# Interface swaps in a minibinder against a Rhizoctonia solani lectin domain protein

The target is a ricin B lectin domain-containing protein from Rhizoctonia solani.

Target sequence: MAPLRSGPYTLRILQSNDSKLLVGGEYATARGPQDVVYLAREGIRGQVWDVTVEGEDERGYLISLRARGINDDSLTYLHNKINEPGAPLILSEEKLFEARRENDIEGIGIFSLVPTDIKLVGATWYVGRNDREEVALQPIPVIPDAPPHPVWAFIPADRY

Starting binder sequence: QLTEEQKKLYKIADEFFEEFKKILKEKGFSEEKIEELNNADKLAKYFIKYYNLNKEELFYYFIIFLIEILKQ

All structures and outcomes below are computed predictions, and none has been verified by measurement.

## Trial 1

The binder swaps L43->E and Q72->Y are predicted to impair binding, so the starting design remains the current lead. On helix 2, L43 rests against target P85, W125 and P139. Glutamate hydrogen-bonds to W125 but leaves both prolines, and its charge may be costly in this nonpolar patch. Binder position 72 only grazes the target either way.

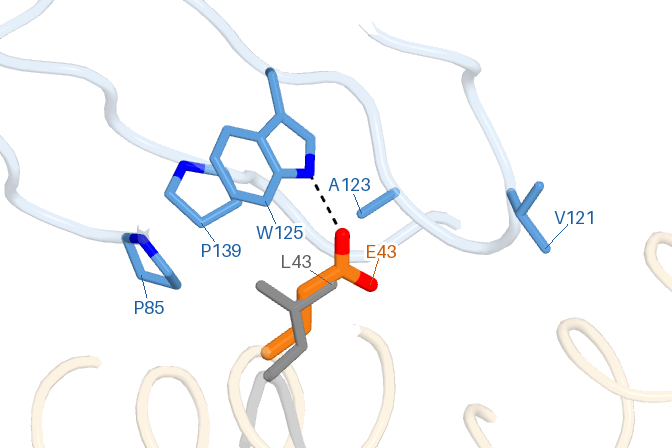
L43->E near target P85, W125 and P139, with the old side chain gray, the new one orange and target residues blue. Each close-up shows one of several predicted models, with close polar atoms joined by dashes; the description keeps to bonds found in a majority of the models.

## Trial 2

Together, L53->Y, Y60->F, I64->M and E68->L are predicted to destabilize the complex greatly. Helix 3 of the binder loosens its hold on a target loop: position 60 leaves I143 and P144, and position 64 leaves V142. Binder F47 also loses target P139 and I140. A new contact between binder N39 and target L120 apparently cannot replace this nonpolar packing.

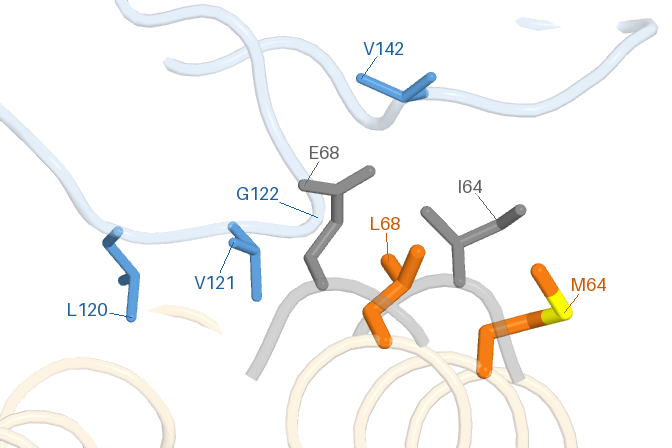
E68->L and I64->M beside target V121, G122 and V142.

## Trial 3

The calculation strongly disfavors E36->M, F47->I, Y60->D and I64->Y. The binder's F47 ring, on helix 2, spans target A123, P139, I140 and P141, whereas isoleucine reaches only P141. Binder D60 stays against target I143 and P144, but brings a charge to those nonpolar residues. Either change could contribute.

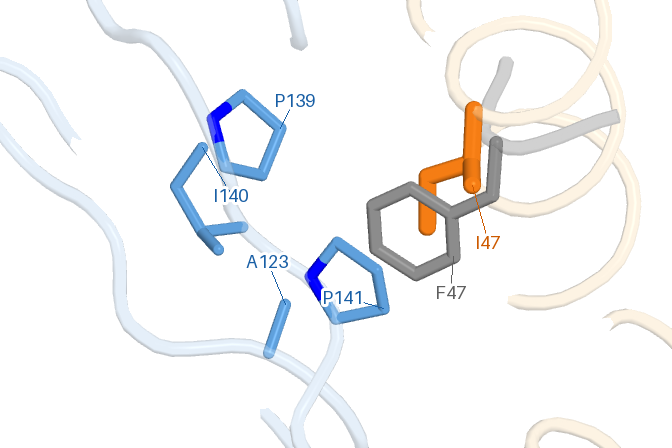
F47->I with target A123, P139, I140 and P141.

## Trial 4

L43->V with Y60->M is predicted to be harmless but brings no gain, and is not carried forward. The shorter valine keeps target W125 while giving up P85 and P139. Methionine covers target I143 and P144 as tyrosine did, and binder I64 adds contact with I143. Both swapped positions seem able to accept another hydrophobic side chain.

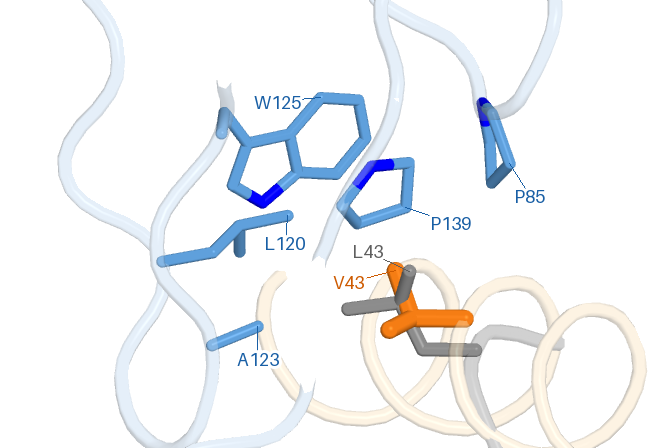
L43->V near target P85, W125 and P139.

## Trial 5

The set L43->V, Y46->H, Y51->F and Y61->G is predicted to be very harmful. The binder can no longer be placed reliably, so only the old contacts offer clues. Phenylalanine lacks the hydroxyl with which binder Y51 probably bonds to the target's P139 backbone. Histidine puts a more polar ring where Y46 met target P85 and P139, and glycine may weaken helix 3.

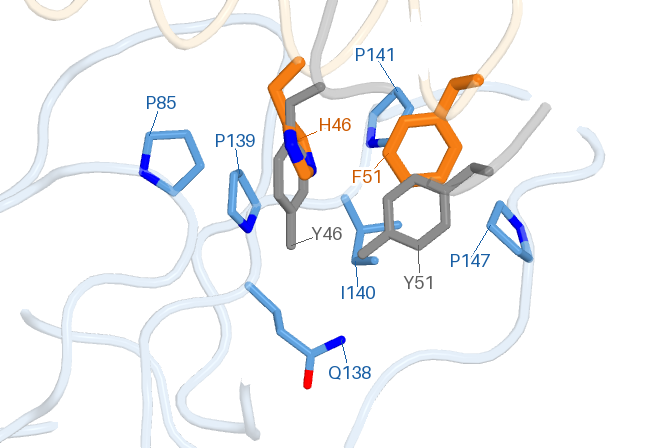
Y51->F and Y46->H with target P85, P139, I140 and P141.

## Trial 6

E36->L, F47->R, Y51->Q and Y61->F are predicted to impair binding severely. No dependable binding mode emerges. In the current lead, F47 and Y51 jointly cover the target strand from P139 to P141. Replacing both rings with flexible polar chains, one of them charged, plausibly deprives that strand of its nonpolar partners.

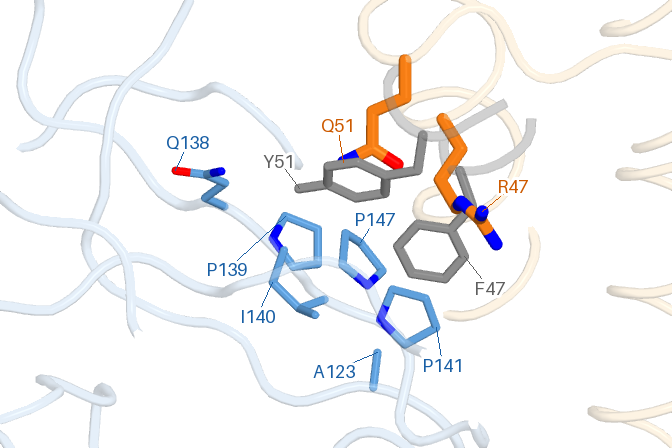
Y51->Q and F47->R around target P139, I140 and P141.

## Trial 7

The calculation is indifferent to Y60->F with Y61->N, and the current lead stands. Binder F60 retains target I143 and P144 and adds V142, so this swap need not cause the detachment seen in trial 2. Where binder Y61 lay against target G122, asparagine hydrogen-bonds to the backbones of G122 and V142. These bonds may only repay the cost of removing water from the polar groups.

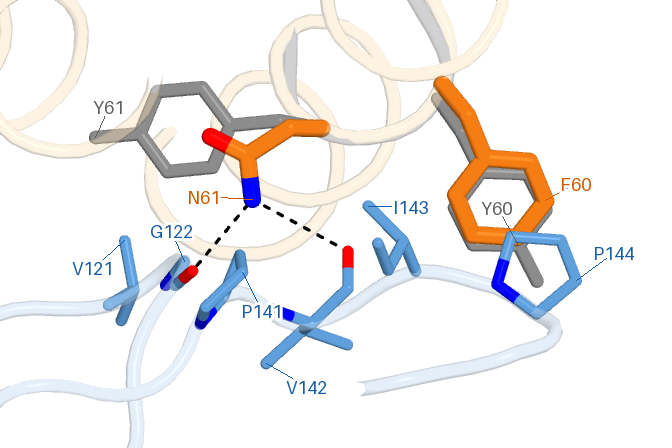
Y60->F and Y61->N beside target G122, V142, I143 and P144.

## Trial 8

K42->W, Y46->F, E57->Q and Y60->A are predicted to leave binding about the same, and are not kept. Binder position 42 trades a salt bridge with target E84 for contact with P85, while F46 preserves the packing against target P85 and P139. Binder A60 loses target P144, but Q57 gains a hydrogen bond to the target's D145 backbone. Gains and losses may cancel.

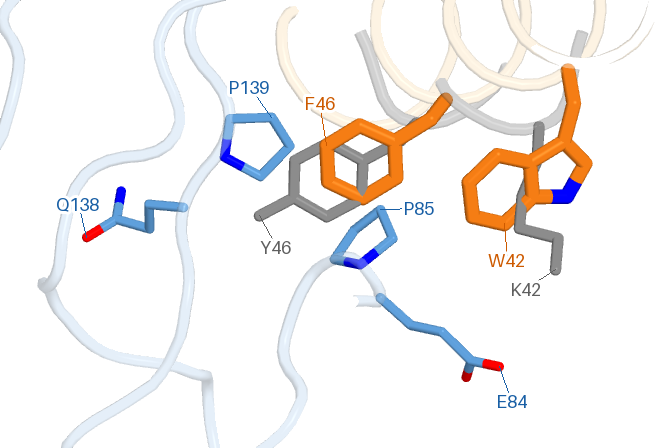
Y46->F and K42->W near target E84, P85 and P139.

## Trial 9

Combining F47->N, Y50->D, Y60->I and I64->Y is predicted to destabilize the complex severely. The binder's placement becomes uncertain. Losing the broad nonpolar contact of F47 is a plausible cause, and aspartate at position 50 might also repel target D131, which the tyrosine brushed.

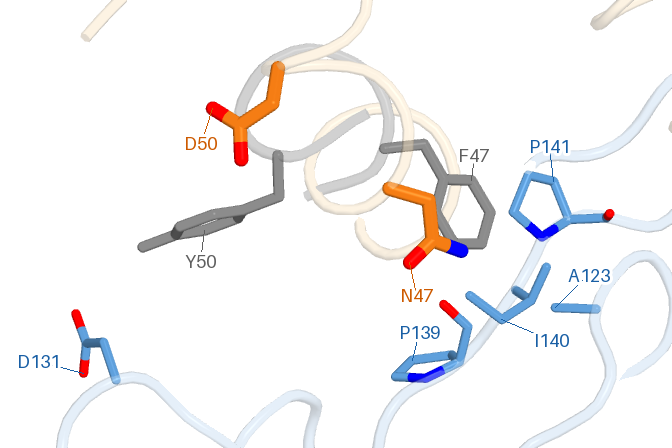
F47->N and Y50->D with target A123, D131, P139 and P141.

## Trial 10

E36->D, N39->E, Y50->Q and I64->V are predicted to improve binding, and all enter the current lead. On helix 2, D36 and E39 now graze target L120, while Q50 gives up a faint contact with target D131. The smaller V64 still meets target V142, which binder Y60 now reaches too. These modest shifts do not clearly explain the gain, and no single swap can be credited.

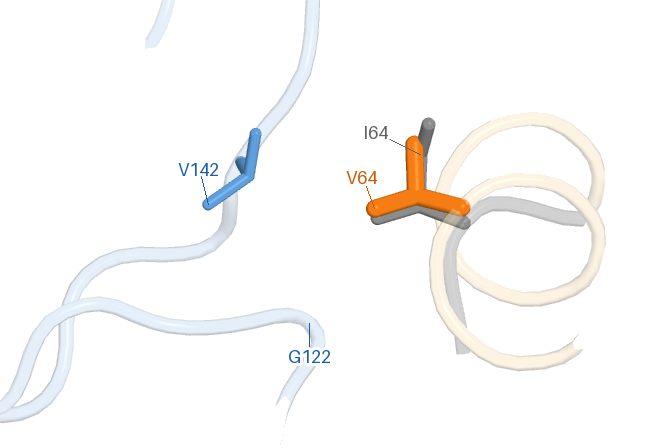
I64->V beside target G122 and V142.

## Trial 11

Y46->T, Y60->L, Y61->L and E68->S are strongly disfavored by the calculation. Binder position 46 loses target P139, position 60 loses target V142 and I143, and position 61 shifts from target G122 to I143. The smaller side chains probably cover less surface than the tyrosines did, and a new hydrogen bond from binder S68 to the target's V121 backbone does not rescue the set.

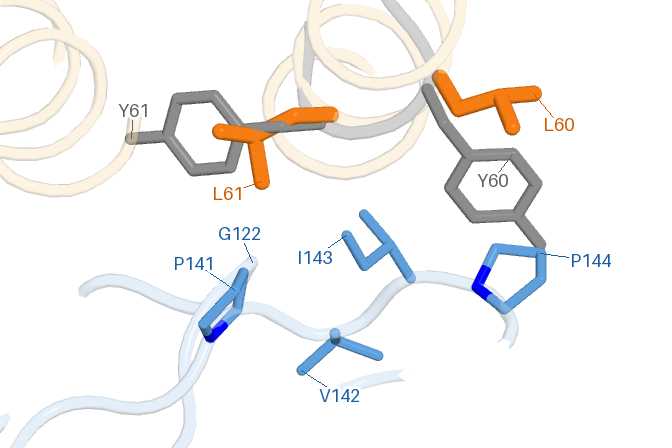
Y60->L and Y61->L near target G122, V142, I143 and P144.

## Trial 12

The swaps F47->I, L53->T, Y60->W and Q72->H are predicted to be very harmful. As in trial 3, isoleucine at binder position 47 holds only target P141, suggesting that a branched chain cannot replace the flat ring. Binder W60 also loses target V142, while positions 53 and 72 have no lasting contact.

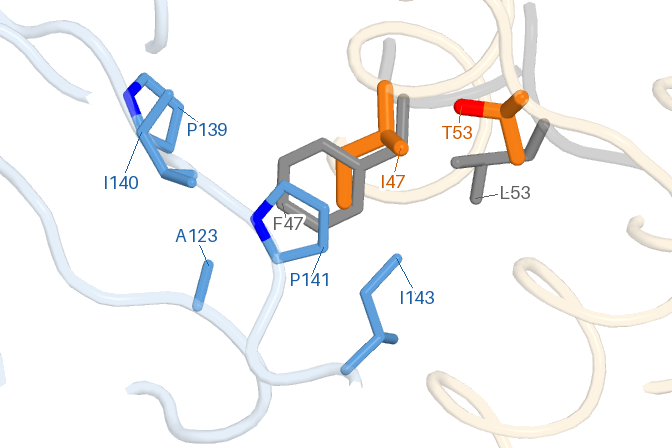
F47->I and L53->T with target A123, P139, P141 and I143.

## Trial 13

L43->W, Y46->M, F47->M and Q72->W are predicted to impair binding greatly. The model finds no reliable arrangement of the two proteins. Binder L43, Y46 and F47 converge on target P139 in the current lead, so enlarging the first while removing the rings of the others probably disrupts their shared fit.

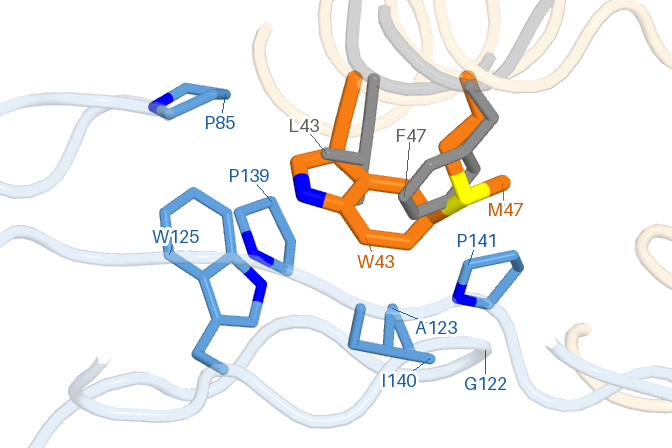
L43->W and F47->M around target A123, W125 and P139.

## Trial 14

The pair L43->F and Y46->F is predicted to destabilize the complex markedly. Binder F43 keeps target W125 and gains P85 and L120, but loses P139, and binder F47 loses target I140. Contacts at position 46 are unchanged. The larger ring at 43 may push helix 2 out of its fit, although it is not tested alone.

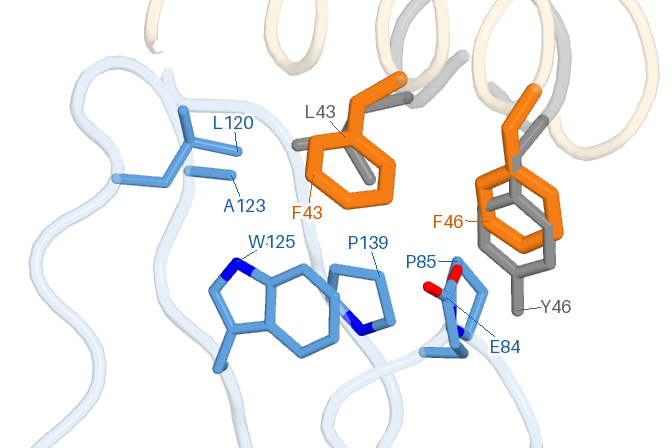
L43->F and Y46->F near target P85, L120, W125 and P139.

## Trial 15

L43->V with I69->L is predicted to be helpful, and both join the current lead. Valine keeps target W125 and releases P139, while L69 on helix 3 lightly meets target V121. Binder E39 settles against target L120, and binder Y51 gains a hydrogen bond to target Q138. Valine may let helix 2 seat better, but it brought no gain in trial 4, so the benefit may depend on L69 or the swaps already adopted.

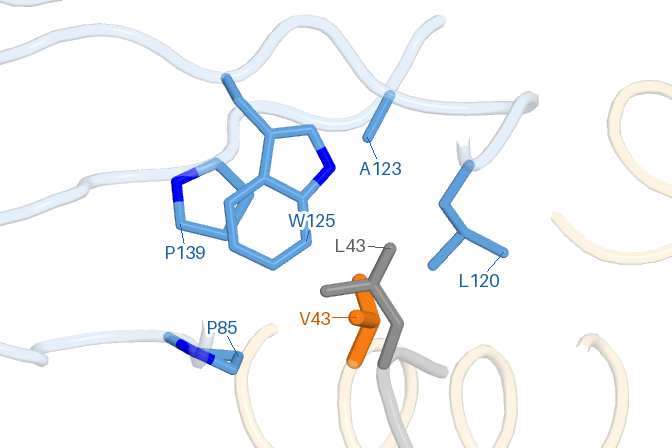
L43->V with target L120, W125 and P139.

## Trial 16

The calculation disfavors L37->I with Y46->F. Binder position 37 makes no lasting target contact before or after, and F46 lies against target P85 and P139 just as tyrosine does. The contacts do not explain the decline.

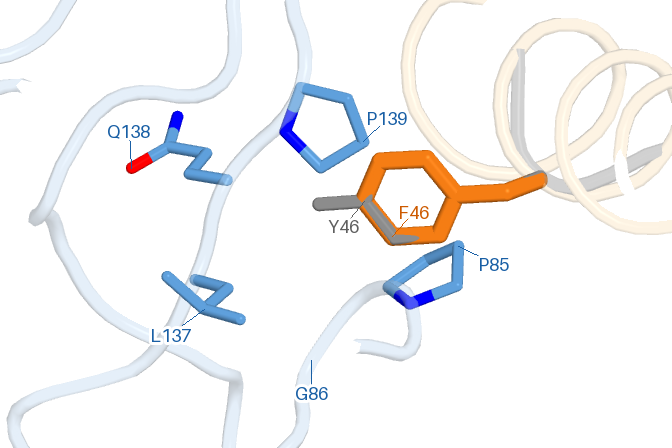
Y46->F beside target P85, Q138 and P139.

## Trial 17

I34->L with Y46->F is predicted to be harmless, without displacing the current lead. Binder position 34 stays clear of the target, and F46 again retains target P85 and P139. The tyrosine hydroxyl appears dispensable in this pairing, though removing it brings no evident advantage.

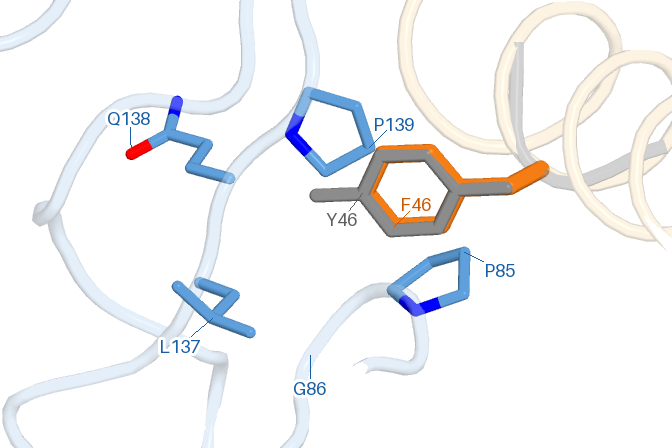
Y46->F near target P85, G86 and P139.

## Trial 18

F47->N and Q72->M are predicted to impair binding severely. Asparagine keeps target P141 but loses A123, P139 and I140. The disruption spreads, as binder Y51 loses its hydrogen bond to the target's P139 backbone and binder D36 leaves target L120. Because position 72 remains peripheral, the missing ring is the likelier cause.

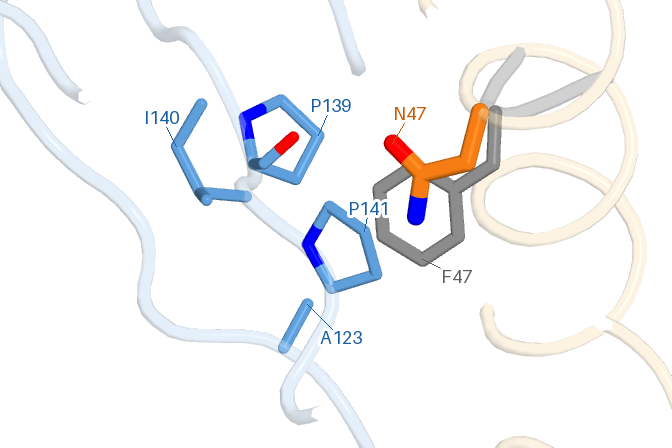
F47->N with target A123, P139, I140 and P141.

## Trial 19

Y46->F with Y61->F is predicted to be harmful. Both rings keep their target partners, P85 and P139 for the first and G122 for the second. However, binder Y51 loses its hydrogen bond to target Q138, and target L120 exchanges binder D36 for V43. Removing both hydroxyls may subtly shift how the binder sits.

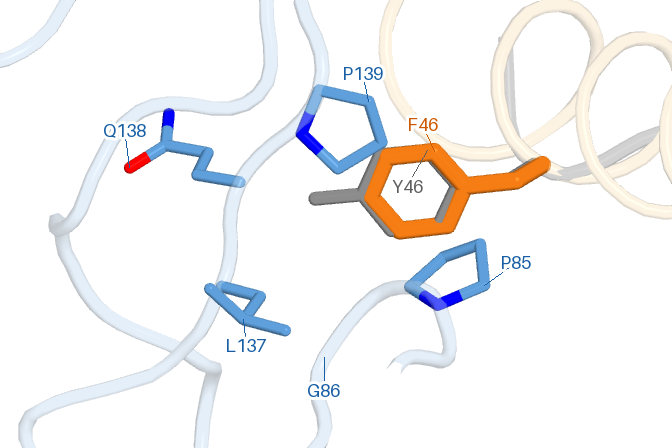
Y46->F beside target P85, Q138 and P139.

## Final design and what the target favors

The best design is that of trial 15, which carries E36->D, N39->E, L43->V, Y50->Q, I64->V and I69->L. Its interface is modelled with confidence, and it is predicted to bind far better than the starting design.

Final binder sequence: QLTEEQKKLYKIADEFFEEFKKILKEKGFSEEKIEDLNEADKVAKYFIKQYNLNKEELFYYFIVFLIELLKQ

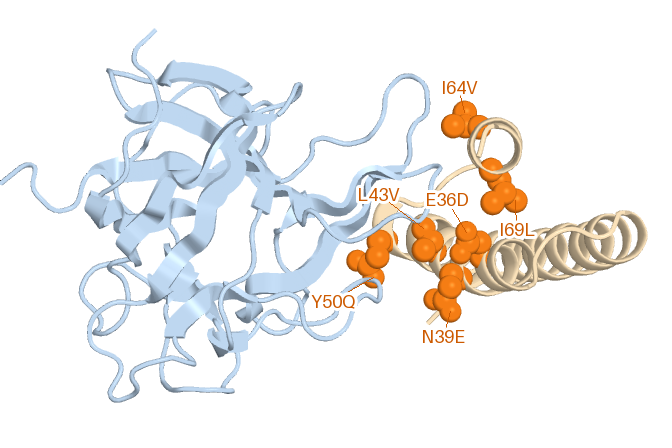
The final complex, with the target pale blue, the binder pale orange and side chains that differ from the start as orange spheres.

The predictions favor aromatic side chains on binder helix 2 over the target's P139 to P141 strand. Binder F47 appears central, since every trial that replaces it fares far worse, though always alongside other swaps. Binder Y51 adds packing and hydrogen bonds to target Q138 and the P139 backbone. Binder position 46 suits a ring against target P85 and P139, with tyrosine the safer choice. At binder position 43, a compact hydrophobic residue such as valine fits against target W125.

On helix 3, the predictions favor nonpolar contact with the target's loops: binder Y60 against I143 and P144, binder V64 against V142, and binder F65 against V121. Positions 60 and 61 tolerate some variety, and the salt bridge from binder K42 to target E84 appears replaceable.

The changes to avoid are those that recur in, or plausibly explain, the disfavored designs: removing the helix 2 rings at 46, 47 or 51, placing a charge or a large ring at 43, and introducing a longer or bulkier side chain at 64. In these predictions, an added hydrogen bond does not reliably make up for lost nonpolar packing.